The target is a flavin reductase family protein from Actinomycetes.

Target sequence: MNIENPAASPATRSVRPQHTGRWGQPRYEDTDAARKALRRLASGVTVLTVDGGAGARHGTTASSMVAVSREPLILGVCLRRTSTFTRLALAAGTFSVNVLAAGQGDVAGRFADPERPSGDAQFAGLAWTTDPLSGAPLLDGSLSHLSCRLLDRHQVGDHDLLLAEVTAGAHARDTPMLSFAGRLHTTACAGP

Starting minibinder sequence: SGKYAIEIRARHREKGTDVEYEFPFVVGPDVPLPPSFREKLGEPLPPEAFEELARYYMRRSRDPRLRRYFRRLRELLRRLAEDYDFVFYIRPR

All structures and outcomes here are computed predictions, untested by experiment.

## Variant 1: D18L/E20Q

For D18L/E20Q, the predicted outcome is essentially no change in affinity. Both positions lie on binder strand 2 and keep their backbone hydrogen bonds, 18 to target R173 and 20 to target H171. Glutamine loses an additional hydrogen bond to H171 but still rests against it. Main-chain pairing probably matters more here than these side chains do. The starting sequence remains the working design.

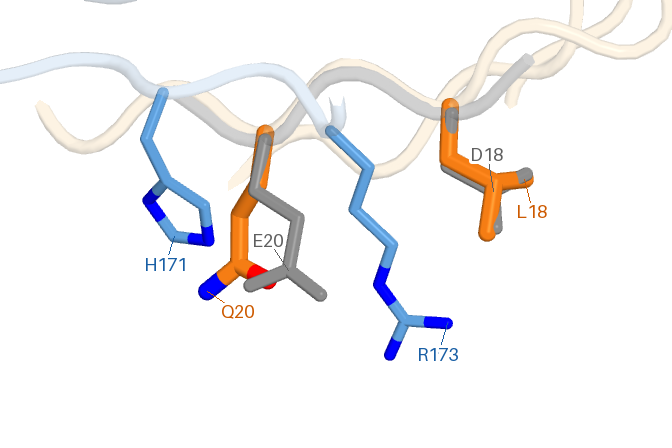
D18L/E20Q near target H171 and R173, with old side chains gray, new ones orange and target residues blue. In every panel, a dashed line is a polar contact in that particular model; the text counts only contacts that most of the models share.

## Variant 2: F23Y/Y69F

With F23Y/Y69F in place, the binder is predicted to bind far better. On strand 2, Y23 keeps phenylalanine's contacts with target P132 and A168 and adds L133. On helix 3, F69 touches both P132 and L133, where tyrosine reached only L133. Binder L76 also shifts from target T129 to P132.

Both rings now meet the same nonpolar loop residues, which may explain the gain, though neither replacement is tested alone. Both enter the working design.

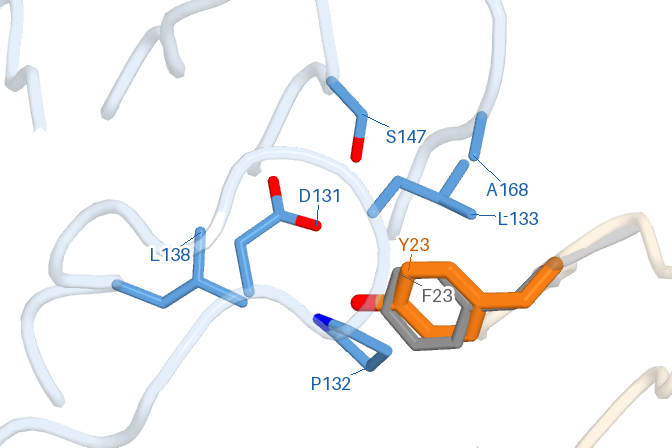
F23Y beside target P132, L133 and A168.

## Variant 3: R72N

Introducing R72N is expected to lower binding. On helix 3, both arginine and the shorter, uncharged asparagine lie against target T130 and P132, so the contacts do not explain the loss. The working design keeps R72.

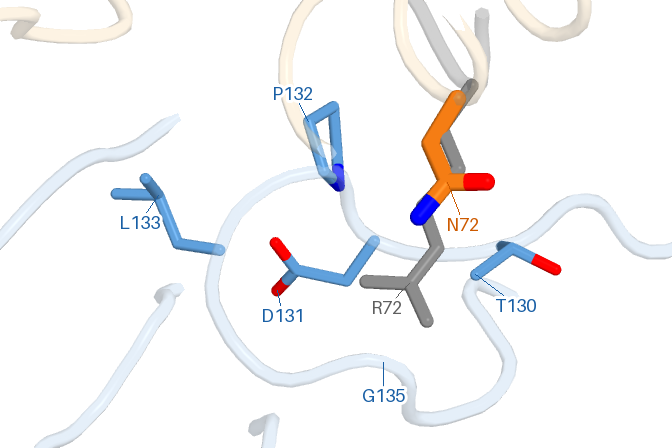
R72N near target T130 and P132.

## Variant 4: E20Q/L76M

The computed effect of E20Q/L76M on binding is favorable. On helix 3, leucine touches only target P132, while the longer, flexible methionine spans T129 and P132. Q20 again gives up one hydrogen bond to target H171. Elsewhere, binder Y84 gains a hydrogen bond to target D140, while binder D18 and V19 loosen from target R173 and A172.

Since E20Q was part of a neutral pair earlier, methionine is the likelier contributor, but it is not isolated. Both replacements carry forward.

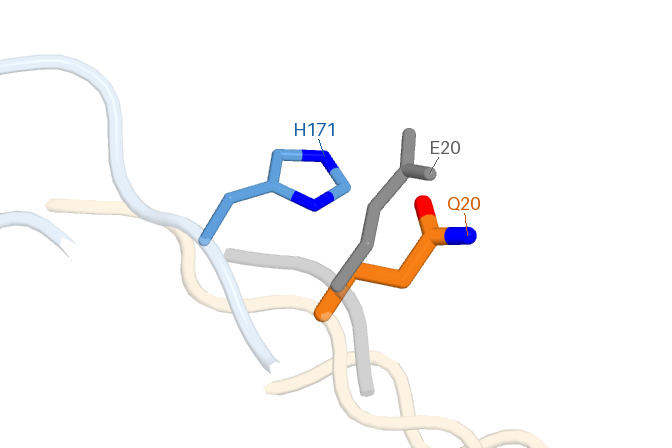
E20Q beside target H171.

## Variant 5: D18F/R72I/R79T

For D18F/R72I/R79T, predicted affinity is about the same. F18 restores the backbone bond to target R173, and binder V19 returns to target A172. On helix 3, I72 keeps target T130 and P132 but loses G135, while T79 keeps target T129 but loses arginine's hydrogen bond to the W128 backbone. Gains on the strand may offset losses on the helix. None is kept.

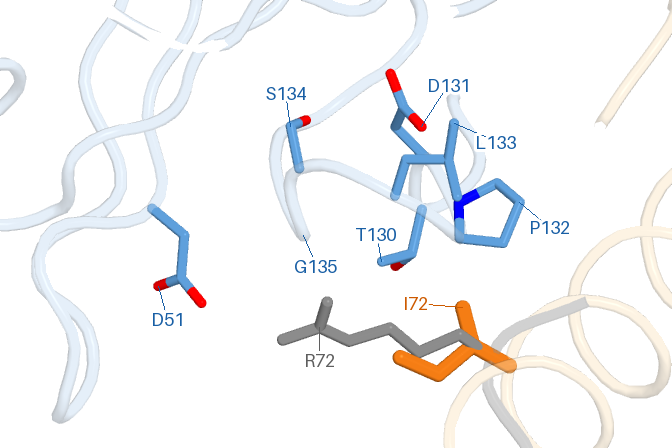
R72I near target T130, P132 and G135.

## Variant 6: V19I/Y23Q

With V19I/Y23Q, modelled binding is far worse. Before these strand 2 replacements, V19 only grazes the target, whereas Y23 sits against target P132, L133 and A168. The variant cannot be placed reliably, so its contacts are unknown. Trading a broad ring for a flexible polar amide is the more plausible cause. The working design stands.

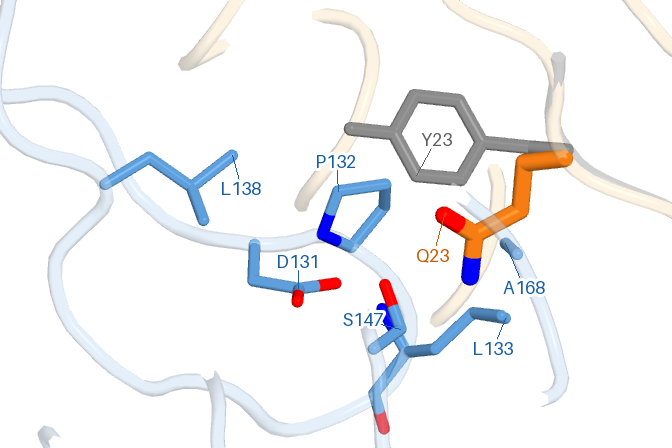
Y23Q, overlaid on the working design's pose, near target P132, L133 and A168.

## Variant 7: Q20E

Introducing Q20E is predicted to leave binding intact. Either residue pairs with the backbone of target H171 and leans against that residue, suggesting that charge matters little at this strand position. Q20 stays.

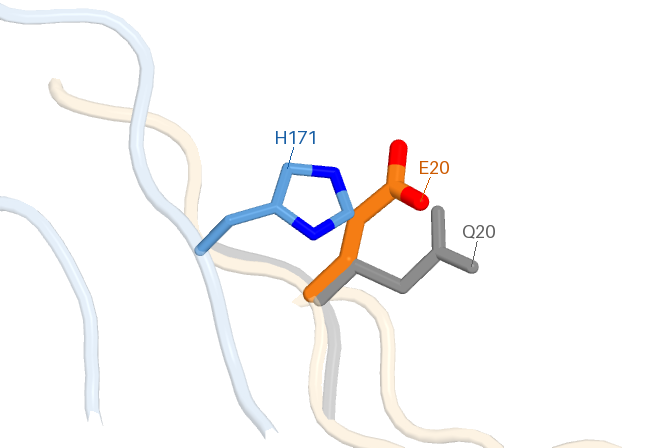
Q20E beside target H171.

## Variant 8: R72T

The computed effect of R72T is strongly unfavorable. Threonine retains target T130 and P132 but not G135. Binder M76 also loses target P132, and binder Y84 loses its bond to target D140. New contacts from binder V19, P24 and R79 evidently do not compensate. A short, beta-branched residue may change how helix 3 seats, although branched isoleucine was tolerated alongside other replacements. R72 remains.

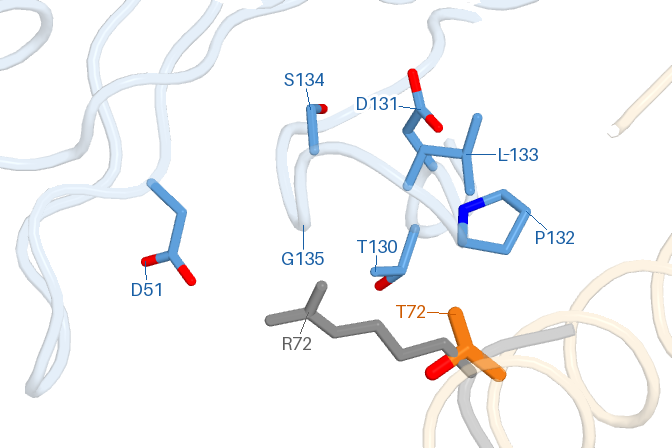
R72T near target T130, P132 and G135.

## Variant 9: F69H

For F69H, the predicted outcome is a large loss of affinity. Phenylalanine covers target P132 and L133, which histidine hardly reaches. Along the same helix, binder R72 loses target T130 and binder M76 loses target T129. A smaller, more polar ring seems poorly suited to this hydrophobic patch, and F69 is retained.

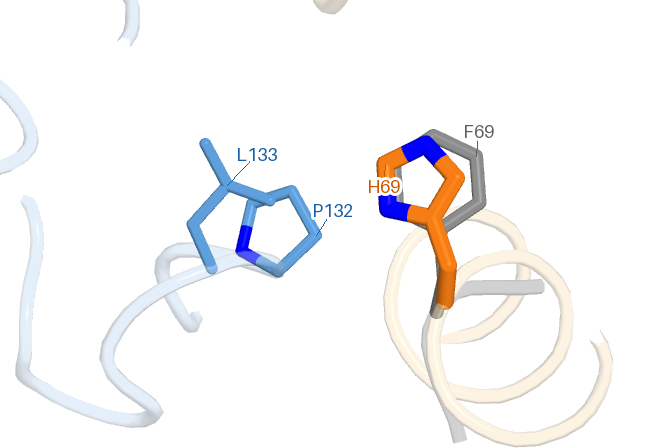
F69H beside target P132 and L133.

## Variant 10: D83R

With D83R in place, the binder is expected to bind better. At the end of helix 3, aspartate puts a negative charge near target D140. Arginine instead forms a salt bridge with D140 and contacts target A127. Binder R72 also gains a hydrogen bond to the target L133 backbone, and binder R79 settles against target W128. Turning repulsion into attraction is the likely benefit. R83 joins the working design.

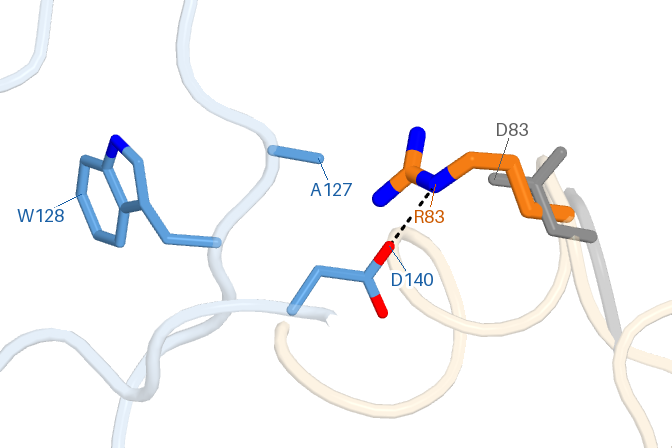
D83R near target A127, W128 and D140.

## Variant 11: F69Y/M76Y

Introducing F69Y/M76Y is predicted to lower binding sharply. In the working design, both helix positions touch target P132, with F69 also on L133 and M76 on T129. No dependable bound arrangement emerges for the variant. An added hydroxyl at 69, a bulky ring at 76, or both may fit poorly. Neither is adopted.

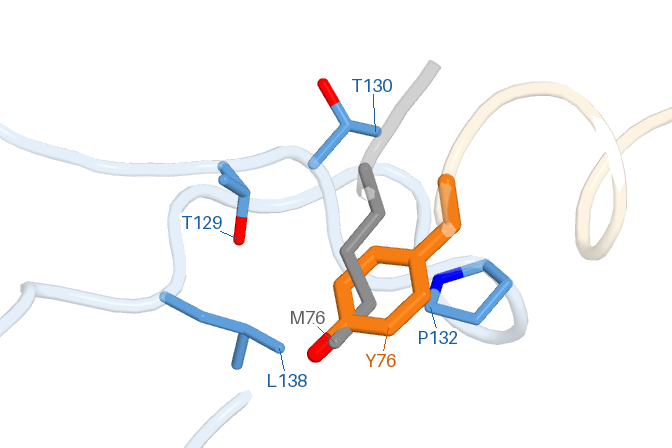
M76Y near target T129, T130, P132 and L138.

## Variant 12: R72N

The computed effect of R72N is now roughly null. Arginine touches target P132 and G135 and hydrogen bonds to the L133 backbone. Asparagine touches T130 and P132 and bonds to the P132 backbone instead. Binder E75 and M76 gain contact with target T130, and M76 adds a backbone hydrogen bond with target T129, while binder R79 loses its bond to target W128.

These exchanges appear to balance. The same replacement was unfavorable in variant 3, so its effect depends on the surrounding sequence. The working design is unchanged.

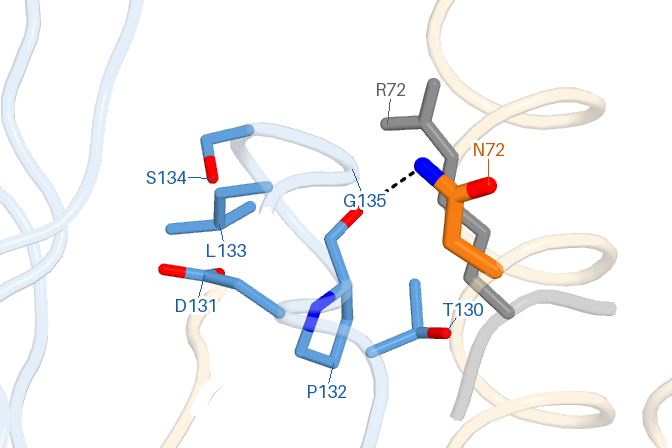
R72N near target T130, P132, L133 and G135.

## Variant 13: Y23M/M76L

For Y23M/M76L, the prediction is a steep drop in affinity. M23 keeps target P132 and A168 but loses L133, and L76 keeps target P132 but loses T129. Binder R72 and Y84 also lose their hydrogen bonds to the target, although binder P24 gains contacts. Reduced coverage on both strand and helix may be responsible, but their shares cannot be separated. Y23 and M76 stay.

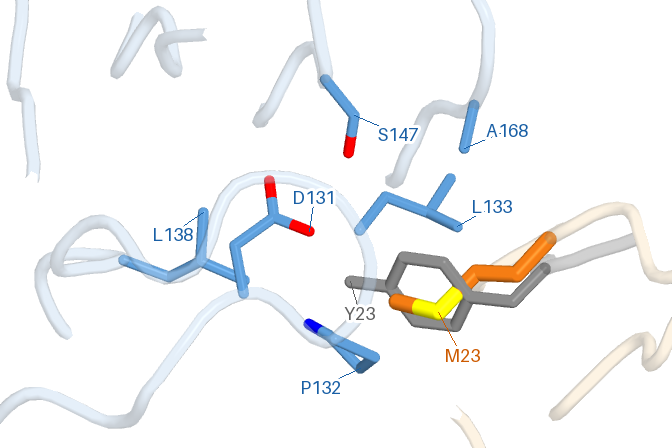
Y23M beside target P132, L133 and A168.

## Variant 14: F69V/R72K/E75D

With F69V/R72K/E75D on helix 3, modelled binding is much weaker. Valine loses target P132 and only brushes L133. Lysine keeps target P132 but lacks arginine's G135 contact and L133 backbone bond. Neither acid at 75 engages the target steadily. Binder M76 also loses target T129, and binder Y84 its bond to target D140. Losing the ring is a plausible cause, given F69H, but the other replacements may contribute. None carries forward.

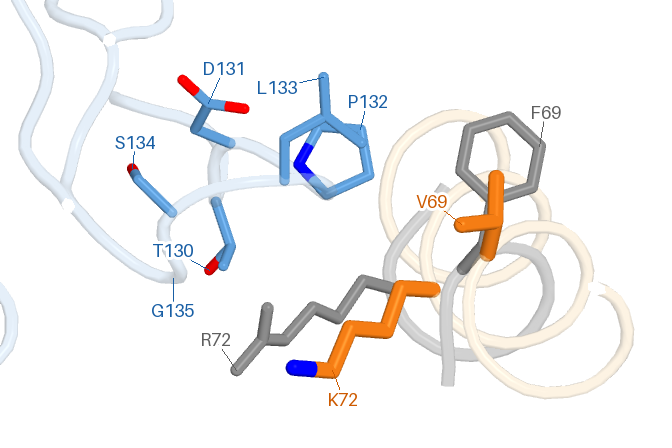
F69V/R72K near target P132, L133 and G135.

## Variant 15: Q20E/A54Y/R72N

Introducing Q20E/A54Y/R72N is expected to raise binding. E20 preserves the pairing with target H171. N72 repeats the rearrangement of variant 12, trading target G135 and the L133 bond for T130 and a P132 backbone bond. Position 54, on helix 2, has no consistent target contact as alanine or tyrosine.

Q20E and R72N were each neutral in their latest single tests, so an indirect effect of Y54 or of the combination is possible, but the contacts leave the gain unexplained. All three are kept.

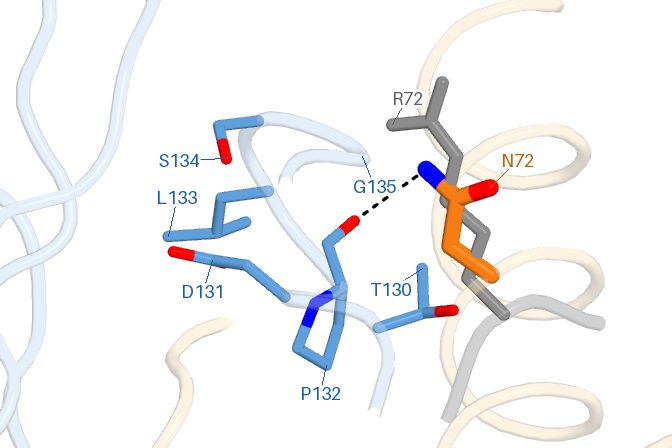
R72N beside target T130, P132, L133 and G135.

## The resulting design

Variant 15 is the best overall and is predicted to bind far better than the start, with a confidently modelled interface. Its net replacements are F23Y/A54Y/Y69F/R72N/L76M/D83R.

Final sequence: SGKYAIEIRARHREKGTDVEYEYPFVVGPDVPLPPSFREKLGEPLPPEAFEELYRYYMRRSRDPRLRRFFRNLREMLRRLAERYDFVFYIRPR

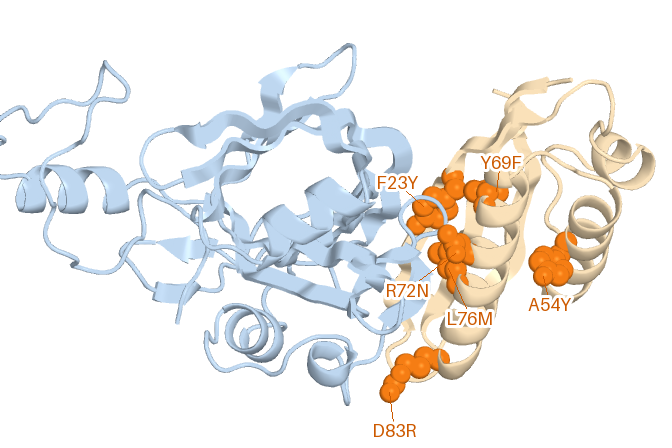
The final complex, with the target pale blue, the binder pale orange and side chains that differ from the start as orange spheres.

## What this target wants

The predictions favor a binder that surrounds target P132 and L133 with nonpolar surface: tyrosine at 23 and phenylalanine at 69, supported by P24, L73 and a flexible methionine at 76 that also reaches target T129. Alongside this cluster, binder positions 20 and 22 pair through their backbones with target H171 and G169, and either glutamate or glutamine serves at 20.

Near target D140, they favor a hydrogen bond from binder Y84 and arginine over aspartate at 83. In the final model, R83 contacts target A127 without the salt bridge, so removing the negative charge may matter most. Position 72 accepts arginine or, in a suitable background, asparagine.

The predictions argue against threonine at 72, an acid at 83 and histidine at 69. Every variant that removes the ring at 23 or 69, or replaces M76, also has much weaker predicted binding, though each carries more than one replacement.